User: The target is a DUF1203 domain-containing protein from Pseudoalteromonas.

Target sequence: MTSKFRFVALKKEQFDSYMELSDEELAIHHAKWMIVDKEPGYPCRVSLEDAKIGERVLFIPYWHHDVQSAYRAMGTILVRERARNTQFEVNQVPTMLHHRFLSVKVYDSSNMMIAHDLAKGSELEVKLRSQFQNPNAAYIHLHYASPGCFCSAVYRA

Starting minibinder: GEFYDMLADFLRQQLSDNSRLLRMAESAARRSSDPDDRREYAALARLLRERARNVPDARDALREAYRRSGGDDFDGFDLFDILRRVEFDH

Here is the predicted structure of the unmutated complex.
């Protein structure tokens, strides 16, 4: 018997209003277009795919853990200009994570961090299923281990 | 102001997370029996050590920009560059 999980990426609709802004208006939000100049290196938080060289990606501050706890947190994310929403199957891990290290932050129902682990992306399915064996694990946030930025939420399925 | 406090809290959290991850990466590099795993964790540890230097530098840059702006307004300083120093792997 093993626990089940599902990745839930950010939705394109959360960022639609930014796509129409001028550079000056984006700067008011501390956001900026970047041109992708290497692959990999620009992982999108909506599609959970690496952007391709020559694409625009939006660099934007984002409250990825906007809750009433000591772990309330913001950071920066990247979103492809033409990001497509993605749905994941039970126990499916996005393939772009296989070659990365992930910070695994486990939160309880009071939004308190009850575990913090480091995982290779290739071992992430096993790690996530293991973490959800703890009945107090309500959800997980993944961050890219080296740069520290938010990757995706993962819920118990 | 509150914007400065938010960024200062962000940088404190990044430093704390980085320290925990660095210890985990170093431990994994020492303890792994697979030579490929040892190399990968050692490479990650090197990146995390570099980041451990970059976060204090970003914090100092934020403080300096705040002093130059005369307060809560950040007109005339580029927060993109400060945040990029901390989250530079893209």
């Amino acid at each position: 018997m093993t626990s089940k999980f599902r990745f839930v990426a950010l939705k394109k609709e959360q960022f639609d209003s930014y796509m129409e802004l001028s550079d000056e208006e984006l700067a008011i939000h501390h956001a900026k277009w970047m041109i992708v100049d290497k692959e990999p290196g620009y992982p999108c938080r909506v599609s959970l795919e690496d952007a391709k060289i020559g694409e625009r990606v939006l660099f934007i501050p984002y409250w990825h853990h906007d809750v009433q706890s000591a772990y309330r947190a913001m950071g920066t994310i990247l979103v492809r200009e033409r990001a497509r929403n993605t749905q994941f199957e039970v126990n499916q891990v996005p393939t772009m994570l296989h070659h990365r290290f992930l910070s695994v932050k486990v939160y309880d129902s009071s939004n308190m961090m009850i575990a913090h682990d480091l995982a290779k992306g290739s071992e992430l399915e096993v790690k996530l299923r293991s973490q959800f064996q703890n009945p107090n694990a309500a959800y997980i946030h993944l961050h890219y281990a080296s740069p520290g930025c938010f990757c995706s939420a993962v819920y118990r399925a | 102001g509150e914007f400065y406090d938010m960024l200062a809290d962000f940088l404190r959290q990044q430093l704390s997370d980085n320290s925990r991850l660095l210890r985990m990466a170093e431990s994994a590099a020492r303890r792994s029996s697979d030579p490929d795993d040892r190399r990968e964790y050692a490479a990650l540890a090197r990146l995390l050590r570099e980041r451990a230097r970059n976060v204090p530098d970003a914090r100092d840059a934020l403080r300096e920009a705040y002093r130059r702006s005369g307060g809560d307004d950040f007109d005339g300083f580029d927060l993109f560059d400060i945040l990029r120093r901390v989250e530079f792997d893209h």

All structures and binding outcomes here are computed predictions, not measurements.

Do F10Y, F80I and H90Q strengthen or weaken the complex?

Expert: They are predicted to do neither, so the start remains the reference. Y10 keeps the packing on target M74 and G75, while the smaller I80 retains target K32 and F59 but loses M34. Q90 trades a backbone hydrogen bond with target K38 for one with G41, and lies against R100 and P147.

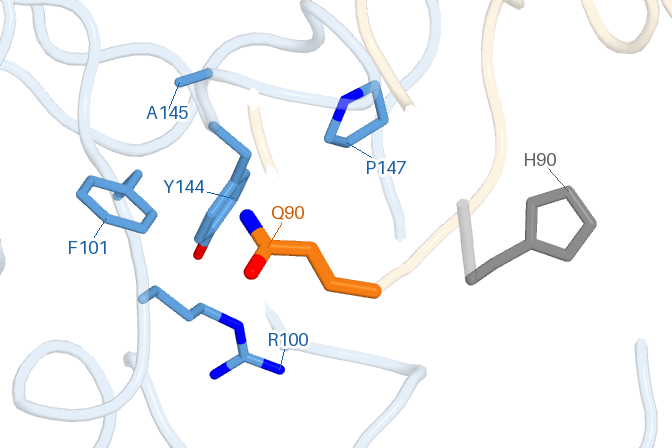
H90Q near target R100 and P147, with the old binder overlaid on the new pose: old side chain gray, new orange, target residues blue. In every panel, a dashed line is a polar contact in that particular model; some don't hold up in repeat predictions, and the text doesn't count them.

User: Would D17N, R51Q and R84Q make the binder bind any differently?

Expert: No, predicted binding is essentially unchanged, and the reference stays. N17 gives up the salt bridge to target K105 but still rests on H116. Q51 keeps the hydrogen bond to the target's P147 backbone and adds one to S146, while Q84 reaches target F59. Neutral amides appear able to replace these charges.

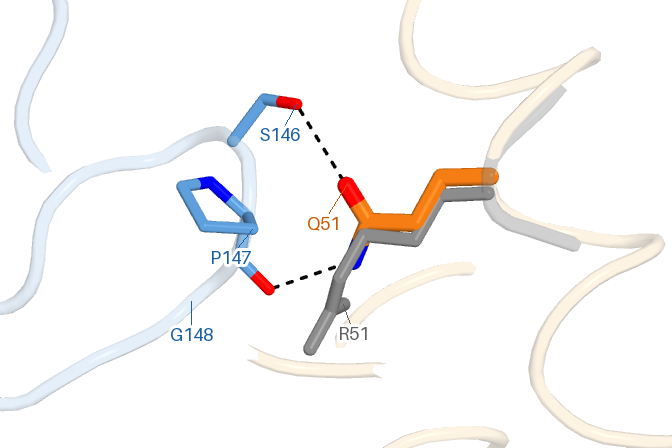
R51Q beside target S146, P147 and G148.

User: Do R20D, L21A and E40A raise, lower or preserve binding?

Expert: They lower predicted binding sharply. D20 loses the hydrogen bond to target H116, and A40 the salt bridge to target K120. A21 is too short to fill leucine's place among target S103, H116, L118 and A145. Any of these losses could contribute.

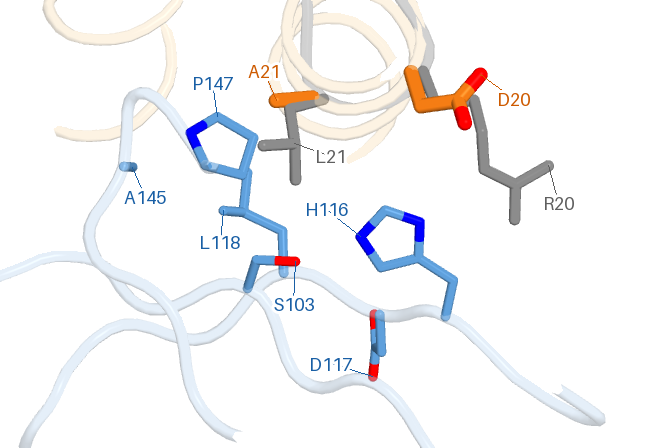
L21A and R20D near target S103, H116, L118 and A145.

User: Assume A25E, L79V and E87K are introduced. Does binding drop?

Expert: Yes, it is predicted to drop steeply. Binder E87 hydrogen-bonds to target T76 and touches C149, whereas K87 finds no stable partner. V79 largely withdraws from target H30. E25, like the alanine before it, only grazes target L118, so the contacts say little about its role.

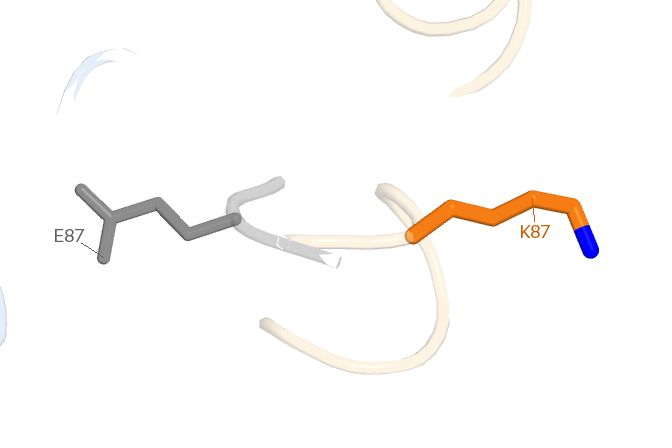
E87K with the old binder overlaid on the new pose and no target residue close enough to draw.

User: How would you rate M6V, E87H and D89G?

Expert: Most likely neutral for predicted binding, so they are not kept. V6 holds target W63 but loses M74. H87 preserves the hydrogen bond to the target's T76 backbone and adds one to that of P147, suggesting histidine can do the glutamate's job. D89G removes a side chain that hardly meets the target.

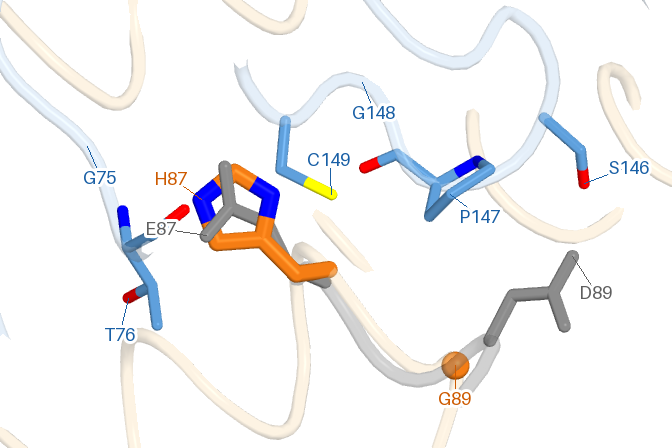
E87H and D89G near target T76, P147 and C149.

User: Do D17T, R51S and E87L strengthen or weaken the complex?

Expert: They weaken it in the prediction. T17 loses the salt bridge to target K105, and the short S51 no longer bonds to the target's P147 backbone. L87 lies against target F59 and T76, but its side chain cannot hydrogen-bond. Since D17N is tolerated, the lost salt bridge alone is an unlikely explanation.

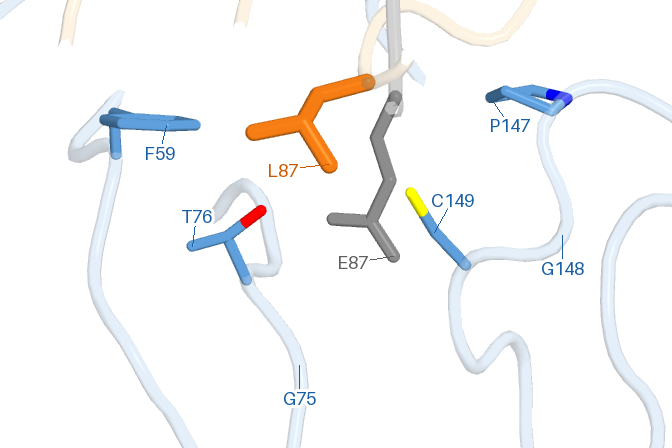
E87L beside target F59, T76 and C149.

User: Would a candidate with M24Y, E40K and D89M bind differently from the reference?

Expert: Yes, it is expected to bind far more weakly. K40 still touches target F101, but replaces the acidic partner of target K120 with a like charge, a plausible penalty. Y24 keeps target D117 and L118 while losing H116, as binder L21 also does. M89 makes no lasting contact.

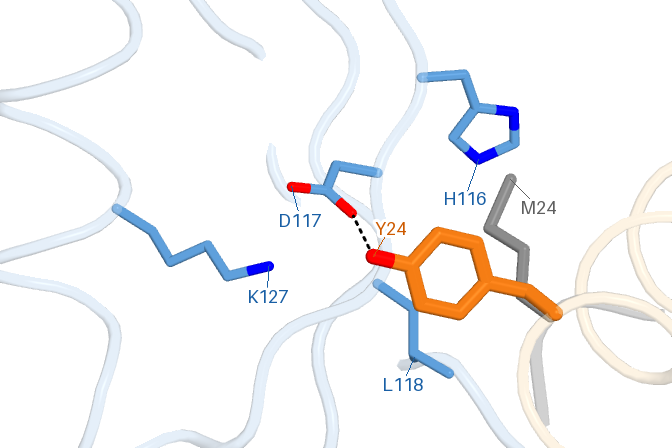
M24Y beside target H116, D117 and L118.

User: Do E40L, L48F and L83V raise, lower or preserve binding?

Expert: They lower modelled binding. L40 retains target F101 but cannot pair with K120. F48 gains packing against target A145, and V83 keeps target F59 and T76. Elsewhere, binder E87 loses its bond to the target's T76 backbone. The added packing seemingly fails to repay the lost polar contacts.

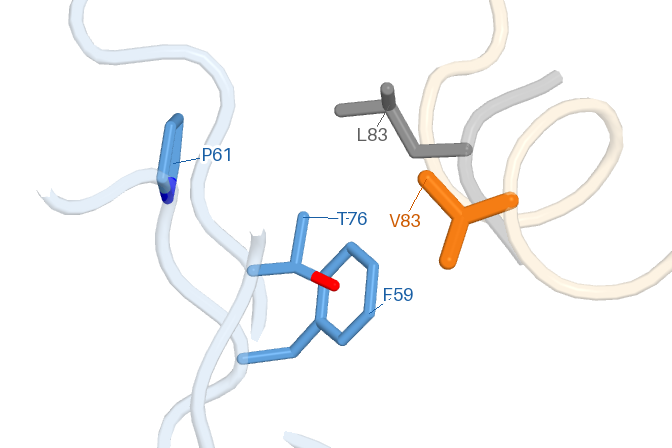
L83V near target F59, P61 and T76.

User: Suppose F10L, E87A and F88G are introduced. Is binding predicted to drop?

Expert: No, it is predicted to stay level, and the start remains the reference. L10 still covers target M74 and G75, so an aromatic ring looks unnecessary. A87 touches target F59 in place of the hydrogen bonds to T76, which appear dispensable here. Binder position 88 only brushes target P147 either way.

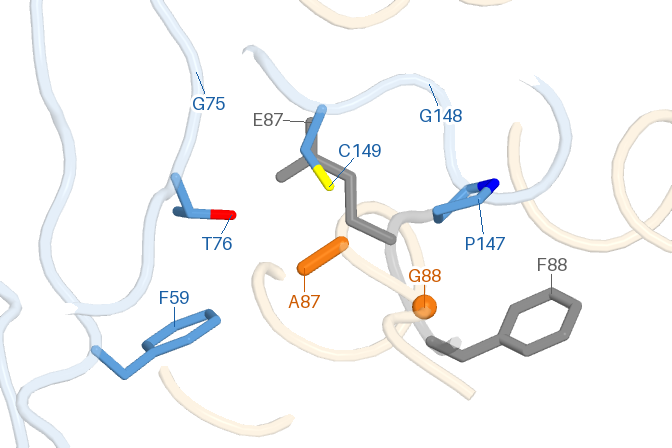
E87A and F88G near target F59, T76 and P147.

User: Rate Y41Q, L44I and V86F for binding.

Expert: Most likely harmful, by the prediction. Binder Y41 and L44 both cover target F101 and L118, also reaching K120 and S146 respectively. Q41 and I44 keep only F101, suggesting that this hydrophobic patch needs both bulk and a suitable shape. F86 stays marginal, skimming target P147.

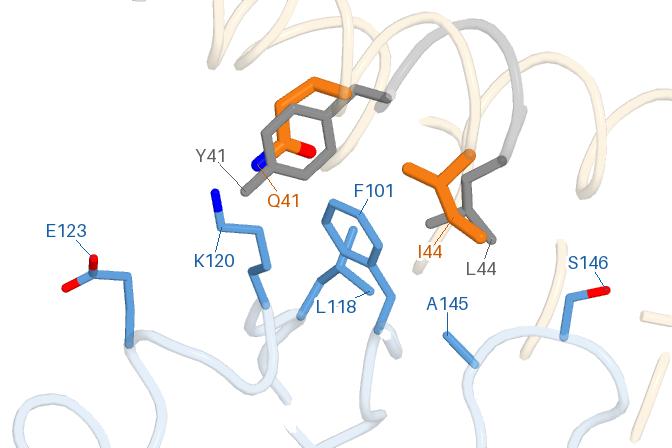
L44I and Y41Q near target F101, L118 and K120.

User: Do L47E, L79V and R84L strengthen or weaken the complex?

Expert: They are predicted to strengthen it, and this candidate becomes the reference. Where L47 scarcely reaches target S146, E47 hydrogen-bonds to it. L84 settles against target F59, a natural partner for a nonpolar side chain. V79 keeps target H30, and binder L83 gains target P61. No single substitution can take the credit.

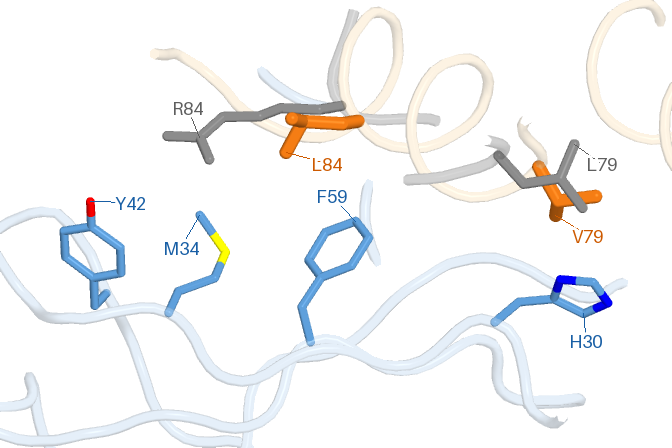
R84L and L79V near target H30, M34 and F59.

User: Would M24V, E40V and R51I change binding relative to this new reference?

Expert: Yes, the computed binding is weaker. The short V24 keeps target L118 but loses H116 and D117. V40 forfeits the salt bridge to target K120. I51 leans on target S146 and P147 without arginine's hydrogen bond to the backbone. Nonpolar contact alone seems insufficient across these sites.

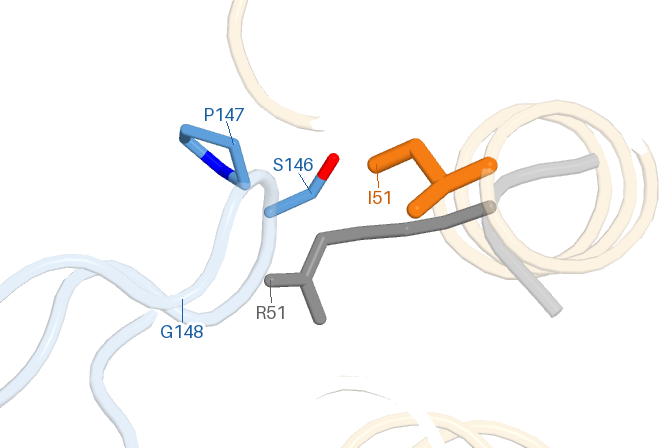
R51I beside target S146, P147 and G148.

User: Indicate whether Q13L, D17L and V86W raise, lower or preserve binding.

Expert: They greatly lower predicted binding. L13 swaps a hydrogen bond to the target's R72 backbone for contact with Y71. L17 touches target M113 and H116 without bridging to K105, and W86 has no steady partner. The binder shifts, pulling its F3 off target H30 and its M6 off target W63 and M74. The two polar residues may help position the first helix.

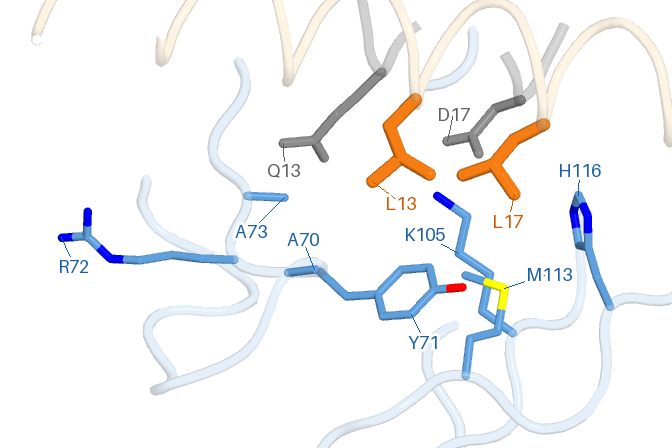
D17L and Q13L near target Y71, R72, K105, M113 and H116.

User: Assume L21N, M24V and R51Y are made. Does binding drop?

Expert: Yes, a drop is predicted. N21 hydrogen-bonds to target S103 but abandons leucine's packing on H116 and L118, probably a poor trade. V24 again holds only target L118, which binder Y41 now loses. Y51 rests on target S146 and P147 without the backbone hydrogen bond.

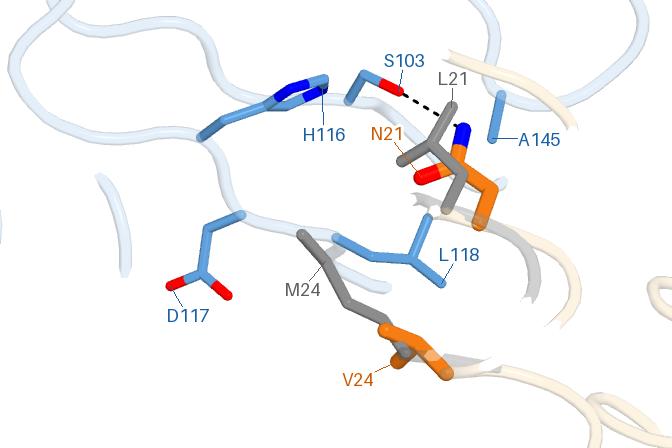
L21N and M24V near target S103, H116 and L118.

User: How do D17W, V79E and E87M rate?

Expert: They most likely harm predicted binding. W17 spreads over target K105, M113 and H116 but cannot form the salt bridge. E79 loses valine's contact with target H30. M87 touches target F59 and C149 without bonding to T76, though the tolerated E87A suggests that loss is not the whole cause.

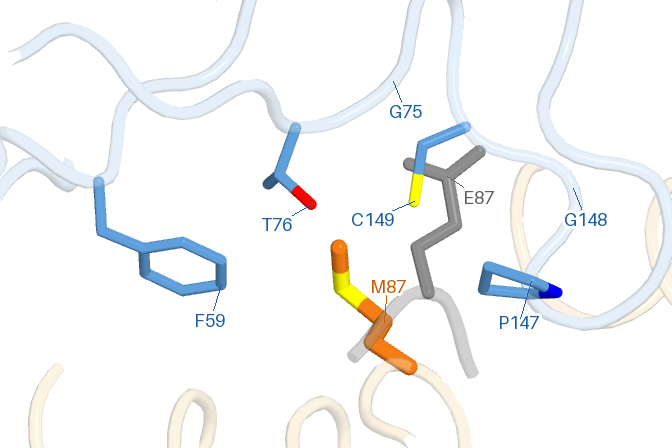
E87M beside target F59, T76 and C149.

User: Do D37V, E40D and Y41D strengthen or weaken the complex?

Expert: They are predicted to weaken it severely. In the reference, binder D37 and E40 form salt bridges with target K120, while Y41 covers target F101, L118 and K120. This candidate cannot be placed reliably, so its contacts are unknown, but disrupting that cluster plausibly removes an anchor.

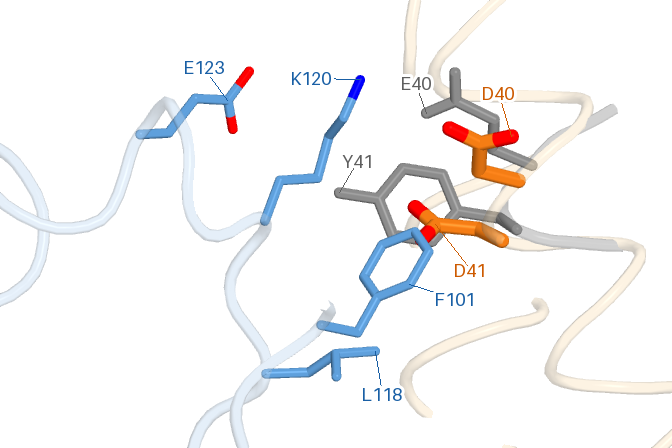
Y41D and E40D overlaid on the reference pose, near target F101, L118, K120 and E123.

User: Would R51Q, F80I and E87H leave binding any different from the reference?

Expert: Yes, predicted binding is stronger, and this candidate becomes the reference. I80 leaves target F59 for A27, H30 and A31 while keeping K32, and binder F77 gains target A27. H87 preserves the hydrogen bonds to target T76. Q51 still touches target P147 but loses its hydrogen bond, as binder E47 does with target S146.

Repacking of the third helix may explain the gain. Each substitution also appears in an earlier neutral candidate, so the benefit seems to depend on context.

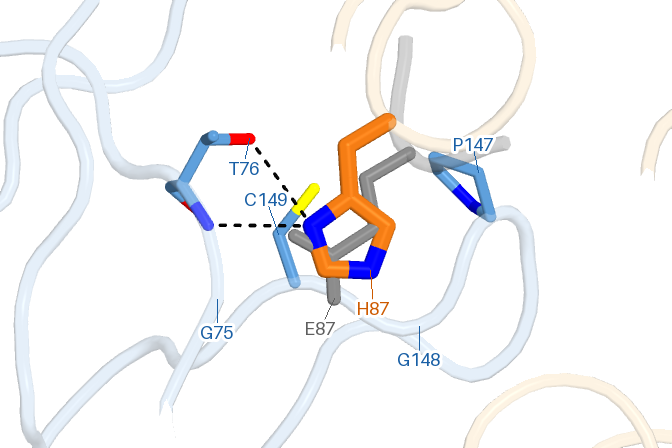
E87H beside target G75, T76 and C149.

User: Which design is best overall, and what does this target want from a binder?

Expert: The best predicted design carries L47E, R51Q, L79V, F80I, R84L and E87H. It ranks above the start, with a confidently modelled interface.

Final sequence: GEFYDMLADFLRQQLSDNSRLLRMAESAARRSSDPDDRREYAALARELREQARNVPDARDALREAYRRSGGDDFDGFDVIDILLRVHFDH

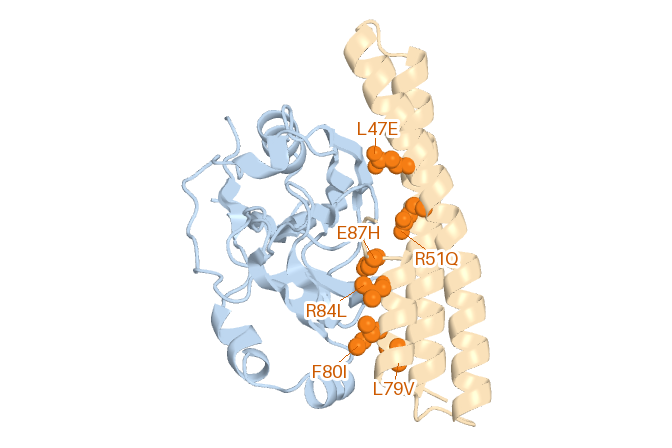
The final complex, with the target pale blue, the binder pale orange and side chains that differ from the start as orange spheres.

Because substitutions come in groups, the lessons for single positions are inferences. The predictions favor substantial hydrophobic side chains over target F101, H116 and L118, supplied by binder L21, M24, Y41 and L44, with binder D37 and E40 pairing with target K120. Every candidate altering these fares worse.

Around that core, they favor polar binder residues: Q13 toward the target's R72 backbone, aspartate or asparagine at 17 near target K105, R20 toward target H116, and arginine or glutamine at 51 beside target P147. On the third helix, nonpolar V79, I80, L83 and L84 suit the target surface around H30, M34 and F59. Histidine or glutamate at binder position 87 bonds to target T76, though alanine is tolerated, and binder position 10 accepts phenylalanine, tyrosine or leucine.

The predictions argue against shrinking the hydrophobic core or making it polar, removing or reversing the charge at binder position 40, and making binder positions 13, 17 or 51 hydrophobic. Glutamate at 25 or 79 and lysine at 87 are also suspect, on thinner evidence.